Designing a minibinder against a bacterial acetyltransferase

The target is bacterial [ribosomal protein bS18]-alanine N-acetyltransferase.

Target sequence: MPTVDFCILPLRKVDLPAVLLVERACYPHPWNAEQFLQELNNPVATVDLLWADGQLAGYICFWLIAGEMQILNVATAPEWRRRGVAGRLLEHAIVRCHAVGLESAWLEVRAGNRAAIFLYHQHGFVADVTRKGYYRDGEDALLMVRRF

Starting binder: SVKERMKRLIKEAKKFVRKYREIRRINPSQIEIEDIEKIEELIEEIEKVLKENPDSKNFELIKELKDLKELLIGLRIVLKVMKEGFEERLERQ

Backbone model:
């Protein structure tokens, strides 16, 4: 297969238009520019972008507090799905957090999102708690944790 | 003494960090608004002791206070978000 050149870089203000396009393609209730700017100004937050052949393929938004990583979202542009984008972003974020002391990583995921749950299992996350009726449409959330 | 004041602030900061470990498991109703206010006051007190003692030879305590201050700033942000509207930020997953 042809090699795609992946590059992971932190979010800059100039990247917001590309991020918003991916965000709107991924979520029924997308963040707006202001919400991403709040994360840029948040000292515990990181937003990392994966660029593939000059296109924004995905991004991850997370917090790190007292060795506890809180993954807020992992988004993959529709045209880049099932090409390892989410996994690369996730592992890059974990390696980055290890450099400054990582004890655990936490996320919620829709209980019916089997692809995401499988991905998180492959990356060492295990189910912890089910949050009944967590999402607006009544779907349960699965709380998943990876301990280090 | 300055040393004992630094040790007290470290102890207080660690209390909050321990109380709110594994914060994703904590129900927002369990987050005490008084703790957010106390954390803000503690951040200010740490900043004051560091500013007032720039030449202090308590290097290990100073490093620990600086590290804990950053953790407290982050913790305050997360506690406010969880108390005031965490559900909106998590709807995306």
């Amino acid at each position: 297969m042809p090699t795609v050149d992946f590059c992971i870089l932190p979010l800059r203000k100039v990247d917001l238009p590309a991020v918003l396009l991916v965000e709107r393609a991924c979520y029924p209730h997308p963040w707006n520019a202001e919400q991403f700017l709040q994360e840029l100004n948040n000292p515990v937050a990181t937003v990392d972008l994966l660029w593939a052949d000059g296109q924004l393929a995905g991004y991850i938004c997370f917090w790190l507090i007292a060795g506890e990583m809180q993954i807020l979202n992992v988004a993959t542009a529709p045209e880049w799905r099932r090409r390892g984008v989410a996994g690369r972003l996730l592992e890059h974020a974990i390696v980055r957090c290890h450099a400054v002391g990582l004890e655990s990583a936490w996320l919620e995921v829709r209980a019916g999102n089997r692809a995401a749950i499988f991905l998180y299992h492959q990356h060492g996350f295990v189910a912890d708690v089910t949050r009944k009726g967590y999402y607006r449409d009544g779907e349960d959330a699965l709380l998943m944790v990876r301990r280090f | 003494s300055v040393k004992e004041r630094m040790k007290r602030l470290i102890k207080e900061a660690k209390k909050f960090v321990r109380k709110y470990r594994e914060i994703r498991r904590i129900n927002p109703s369990q987050i005490e608004i008084e703790d957010i206010e106390k954390i803000e006051e503690l951040i200010e007190e740490i900043e004051k002791v560091l500013k007032e003692n720039p030449d202090s030879k308590n290097f290990e305590l100073i490093k620990e206070l600086k590290d804990l201050k950053e953790l407290l700033i982050g913790l305050r942000i997360v506690l406010k978000v969880m108390k005031e509207g965490f559900e909106e930020r998590l709807e995306r997953q």

All structures and binding changes here come from computed predictions of each variant's interface, not from measurements.

Problem: Binder loop residue Q93 rests against target N73 and hydrogen-bonds to the backbone of L72 and R110. What does Q93→V do?

Solution: It is predicted to be harmless, and the starting design remains the running best. The pose shifts, bringing valine against target A86, A115, A116 and L119, where nonpolar contact may offset the lost hydrogen bonds.

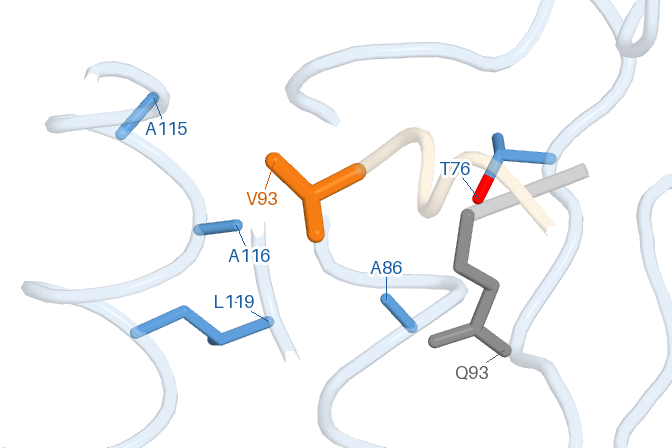
Q93→V, with the old side chain in gray, the new in orange, and target A86, A115, A116 and L119 in blue. The close-ups each come from a single predicted structure, whose polar contacts are dashed; the text counts only contacts that most of the models share.

Problem: V78, in the binder's third helix, touches target W63 and I65, while binder loop residue E91 hydrogen-bonds to the backbone of target R136. How do V78→I and E91→I fare together?

Solution: The variant ranks better, and both mutations carry forward. I78 adds target Q70 to its contacts, and I91 meets target L72 and E108. Fuller packing may explain the gain, though neither mutation can be credited alone.

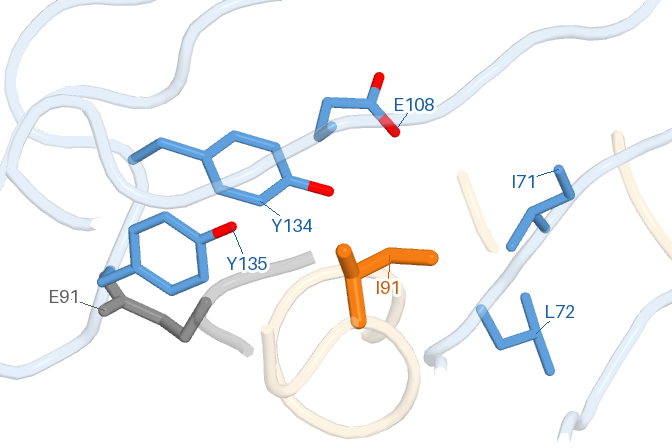
E91→I beside target L72, E108 and Y134.

Problem: Binder Q93 now lies against target N73, V109 and Y120, hydrogen-bonding with V74, E108, R110, Y120 and Y135. What follows from Q93→L?

Solution: It ranks far worse. Leucine touches only target L72 and N73. Its side chain cannot hydrogen-bond, which probably matters more now that glutamine has a richer polar network than at the start.

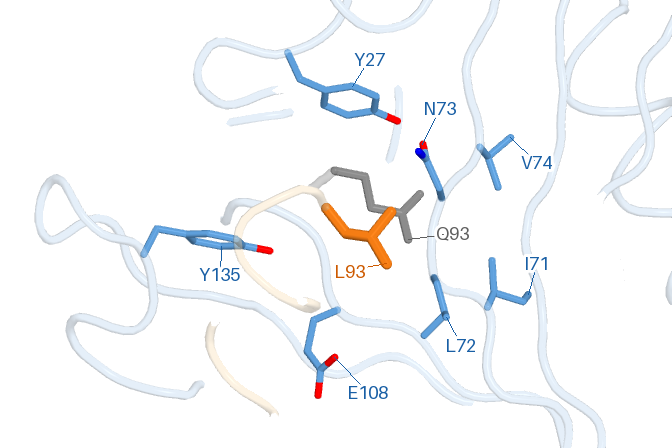
Q93→L among target L72, N73, V74 and E108.

Problem: E70, in the binder's third helix, makes no consistent contact with the target. What happens with E70→L?

Solution: The variant underperforms severely in silico. No reliable bound arrangement emerges, so contacts cannot explain the result.

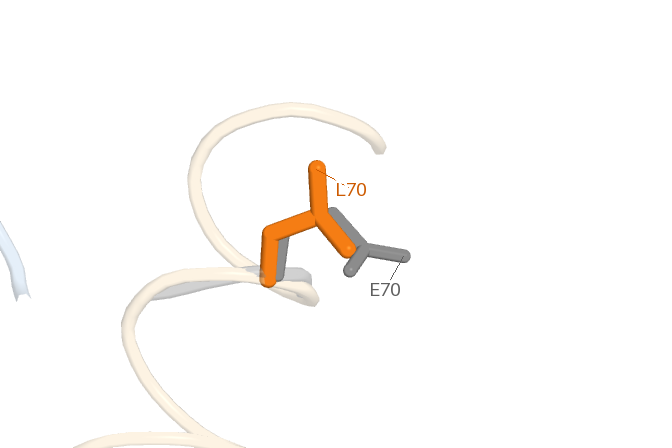
E70→L on the earlier design's pose, with no target residue near enough to draw.

Problem: Next along that helix, L71 leans on target A66. What about L71→A?

Solution: This variant outperforms the running best by a wide margin in silico and replaces it. Alanine still touches target A66. A smaller side chain may let the helix settle more comfortably, although the contacts reveal little.

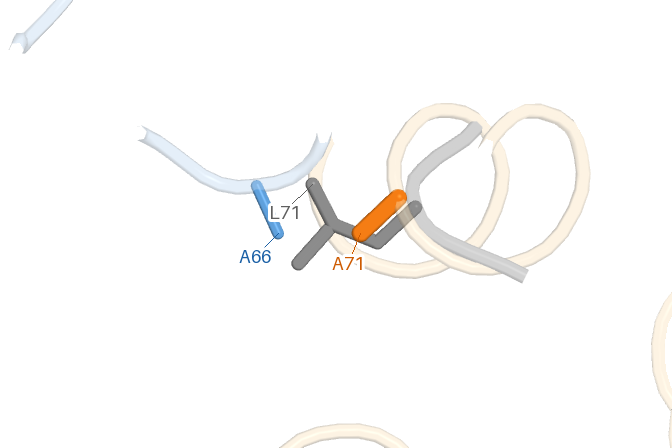
L71→A next to target A66.

Problem: Binder loop residue R21 forms salt bridges with target E68 and E103 and a hydrogen bond to the A66 backbone. Binder Q93 retains its polar network. How does R21→K with Q93→V compare?

Solution: The pair is predicted to be very harmful. Lysine only grazes the target glutamates, while valine sits against target I71, L72, N73, L107 and Y120 without glutamine's hydrogen bonds. Either loss could be responsible.

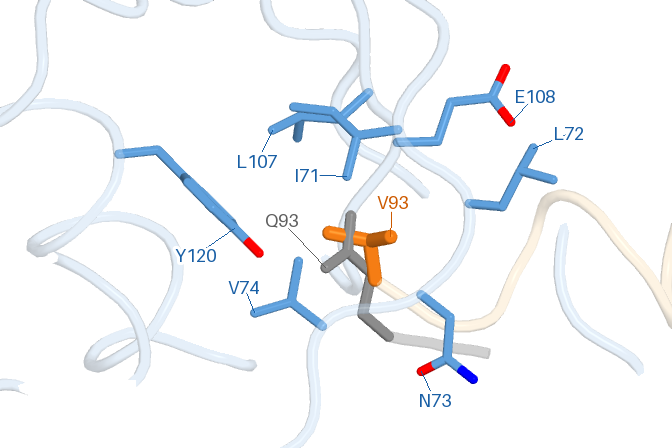
Q93→V among target I71, L72, N73, L107 and Y120.

Problem: Binder I91 nestles against target L72, E108 and Y134. What does I91→D bring?

Solution: The design ranks far worse and cannot be placed on the target with confidence. Aspartate plausibly sacrifices nonpolar packing while bringing negative charge near target E108.

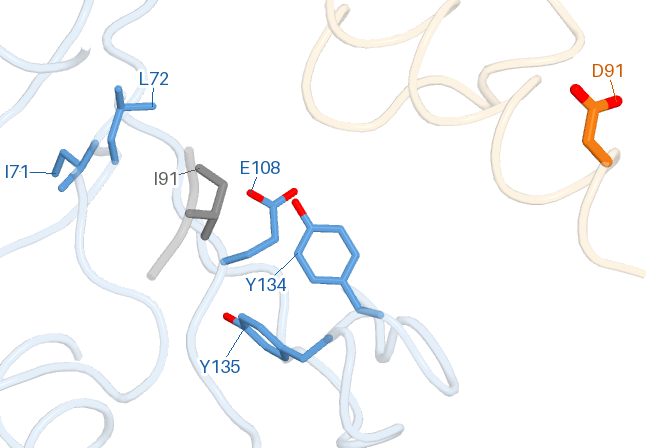
I91→D on the earlier design's pose, near target L72, E108 and Y134.

Problem: F59, in the binder's third helix, has no stable target partner. What if F59→P accompanies I91→E, restoring glutamate where isoleucine meets target L72, E108 and Y134?

Solution: The combination underperforms in silico. The pose shifts, and E91 merely brushes target Y27. Lost isoleucine packing could be the cause, as could proline, which interrupts a helix's backbone hydrogen bonding.

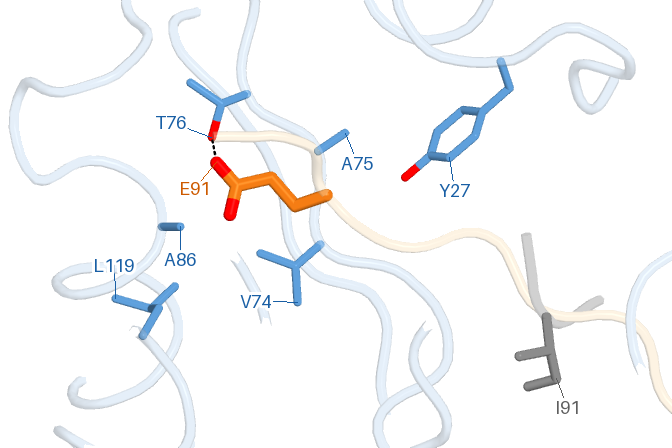
I91→E near target Y27, V74 and A75.

Problem: E88, in the binder's fourth helix, lightly touches target Y135 and R136. How does E88→S rank?

Solution: It ranks about the same and is not kept. Serine skims target W31, exchanging one marginal contact for another. Binder R21 also lets go of target A66 and E68, suggesting that those contacts are dispensable here.

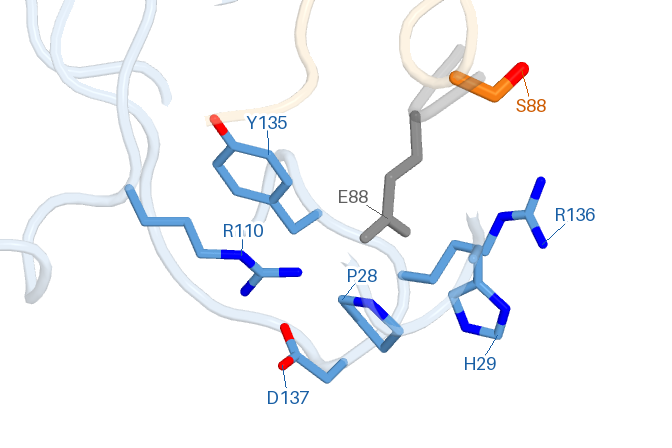
E88→S near target H29, Y135 and R136.

Problem: Binder loop residue E22 lies against target W106, forms a salt bridge with R147, and hydrogen-bonds through its backbone to E68. What comes of E22→K?

Solution: The charge reversal is predicted to do great harm. Lysine retains only a contact with target E68, and binder R25 loses its bridge to target D128. An acid facing target R147 probably helps align this whole loop.

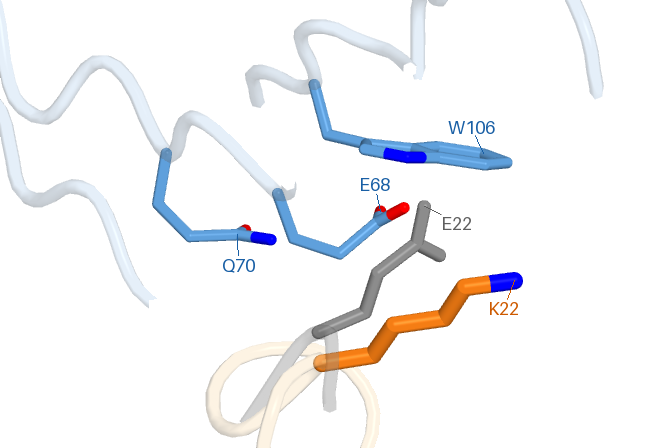
E22→K with target E68, Q70 and W106.

Problem: In the same binder loop, R24 contacts target Q70, W106 and L143, pairs with E108, and hydrogen-bonds through its backbone to R131. What is the effect of R24→H?

Solution: The variant ranks far worse. Histidine keeps these neighbors and hydrogen-bonds to target Q70 and E108, but the salt bridge is gone. A shorter, mostly neutral side chain apparently cannot stand in for arginine.

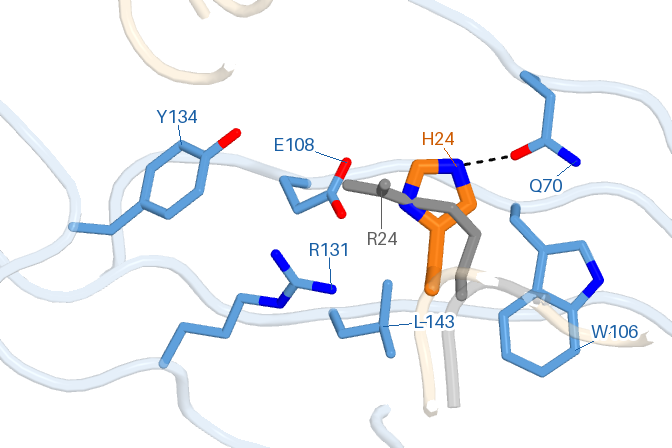
R24→H among target Q70, W106, E108 and L143.

Problem: L90, in the binder's fourth helix, rests on target W31. What does L90→F change?

Solution: It is predicted to be harmless, but leucine stays. Phenylalanine makes only glancing contact with target W31 and L72, so its larger ring seems to add nothing useful.

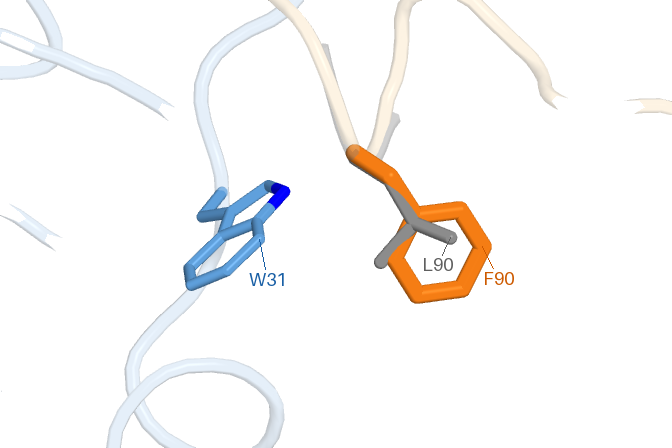
L90→F beside target W31.

Problem: Binder loop residue R25 touches target W106 and forms a salt bridge with D128, while lying near the similarly charged R147. How does R25→F fare?

Solution: It underperforms heavily in silico, with no dependable pose. The bridge to target D128 may be worth more than any relief from repulsion.

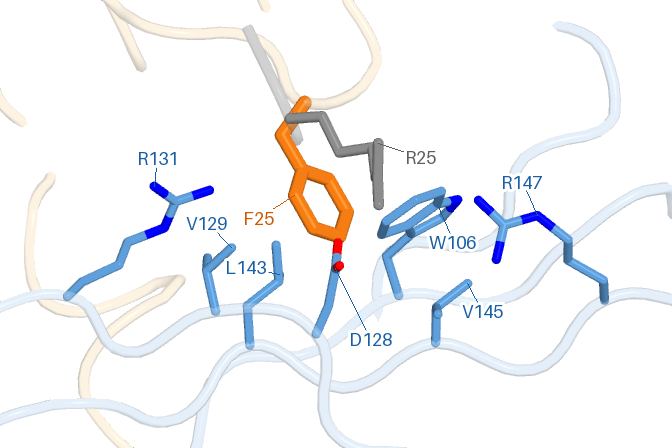
R25→F on the earlier design's pose, near target W106, D128 and R147.

Problem: G74, in the binder's third helix, just reaches target V44 and I65. What happens with G74→W?

Solution: The result ranks far worse. Tryptophan contacts target I65, A66 and E68 and hydrogen-bonds to the I65 backbone, but the pose shifts. Its bulk probably pushes the binder out of a better overall fit.

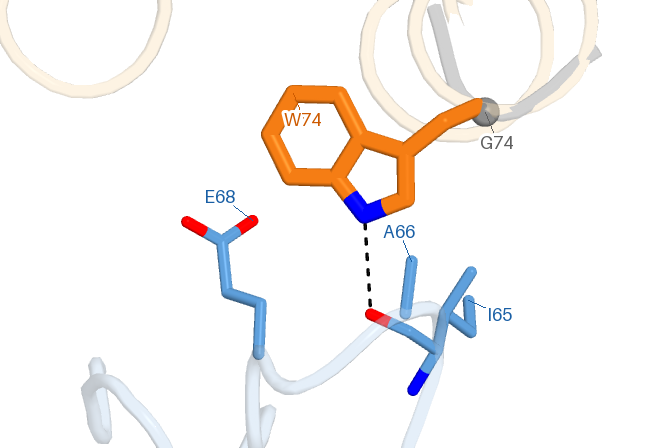
G74→W with target I65, A66 and E68.

Problem: Binder E88 still sits at the fringe of target Y135 and R136. What about E88→K?

Solution: This mutation is predicted to be strongly harmful. The binder shifts, and lysine finds no lasting partner. Since serine is tolerated, repulsion from target R136 is a likelier cause than loss of the acid.

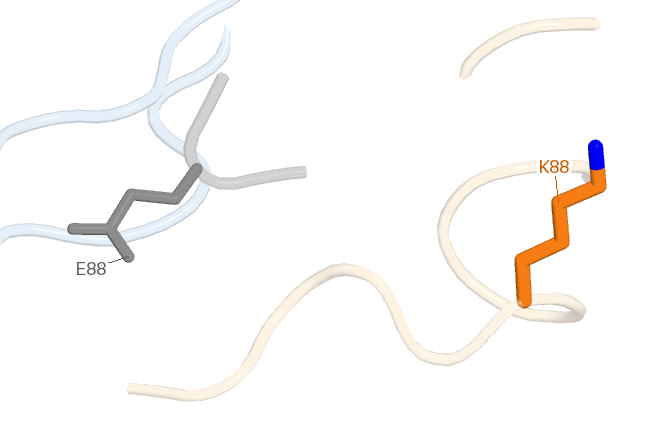
E88→K, with no target residue close enough to show.

Problem: I77, in the binder's third helix, touches target W63. Binder loop residue R92 lies against target Y27 and W31, pairs with E23 and hydrogen-bonds to N73. What do I77→V and R92→H do together?

Solution: They rank far worse. The binder adopts a different pose in which neither new residue holds a target contact. Both are shorter and histidine is largely uncharged, but their effects cannot be separated.

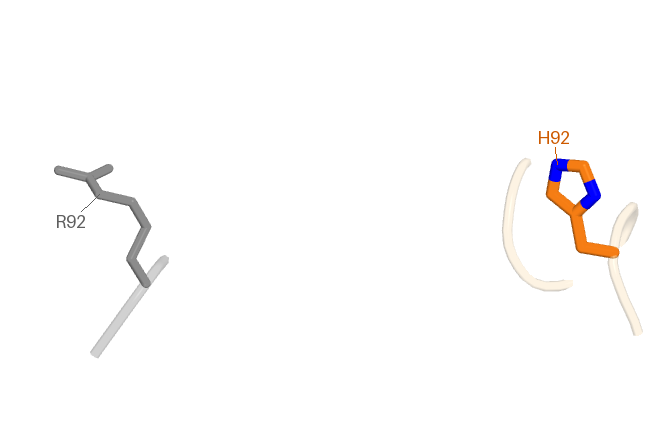
R92→H, with no target residue within drawing range.

Problem: Binder E70 still lacks a regular target contact, and its helix neighbor is now A71. What does E70→L do here?

Solution: It is predicted to be helpful, and the variant becomes the running best. Leucine settles against the nonpolar target residues P43 and V44. The same mutation ranks far worse beside binder L71, so the smaller alanine may be what lets it reach this patch. A mutation's value can depend on its neighbors.

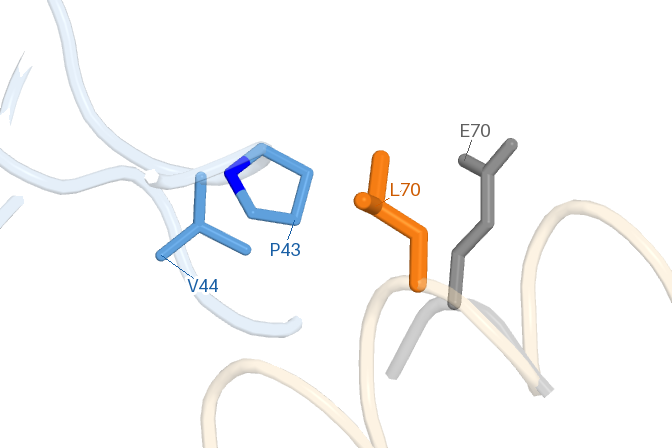
E70→L beside target P43 and V44.

Problem: Binder R24 still bridges to target E108 and contacts Q70, W106, R131 and L143. How does R24→I compare?

Solution: It ranks worse. Isoleucine touches target W63 instead, and binder E22 loses its hold on target E68, W106 and R147. As with histidine, the loss of arginine's reach and charge is the likely cause.

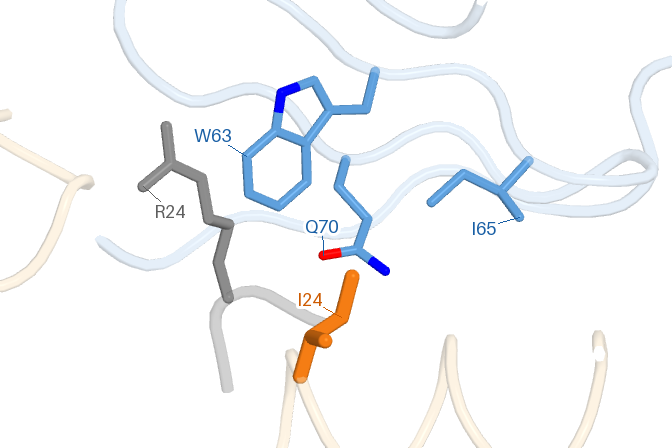
R24→I near target W63, I65 and Q70.

The overall best design carries E70→L, L71→A, V78→I and E91→I. It ranks far better than the start and has a confidently predicted interface.

Final binder: SVKERMKRLIKEAKKFVRKYREIRRINPSQIEIEDIEKIEELIEEIEKVLKENPDSKNFELIKELKDLKLALIGLRIILKVMKEGFEERLIRQ

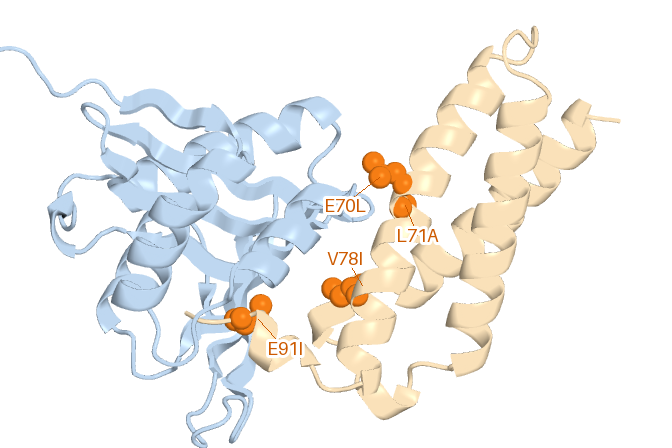
The final complex, with the target pale blue, the binder pale orange and the mutated side chains as orange spheres.

The predictions favor a binder with a charged loop matched to the target around W106: E22 facing target R147, R24 facing target E108, and R25 facing target D128. Along the binder's third helix they favor nonpolar side chains of the appropriate size, with a small alanine at 71, leucine at 70 against target P43 and V44 once that alanine is present, and glycine over tryptophan at 74. Binder I77 and I78 cover target W63, though neither is tested alone.

At the binder's tail, the predictions favor nonpolar I91 against target L72, E108 and Y134, and Q93 hydrogen-bonding to target Y120 and the nearby backbone. Binder R92, paired with target E23, also appears worth keeping, although it is changed only alongside another mutation. The changes to avoid, by these predictions, are breaking the salt bridges at binder positions 22, 24 and 25, placing leucines at both 70 and 71, adding bulk at 74, putting positive charge at 88 or negative charge at 91, and making 93 nonpolar once its hydrogen-bond network has formed.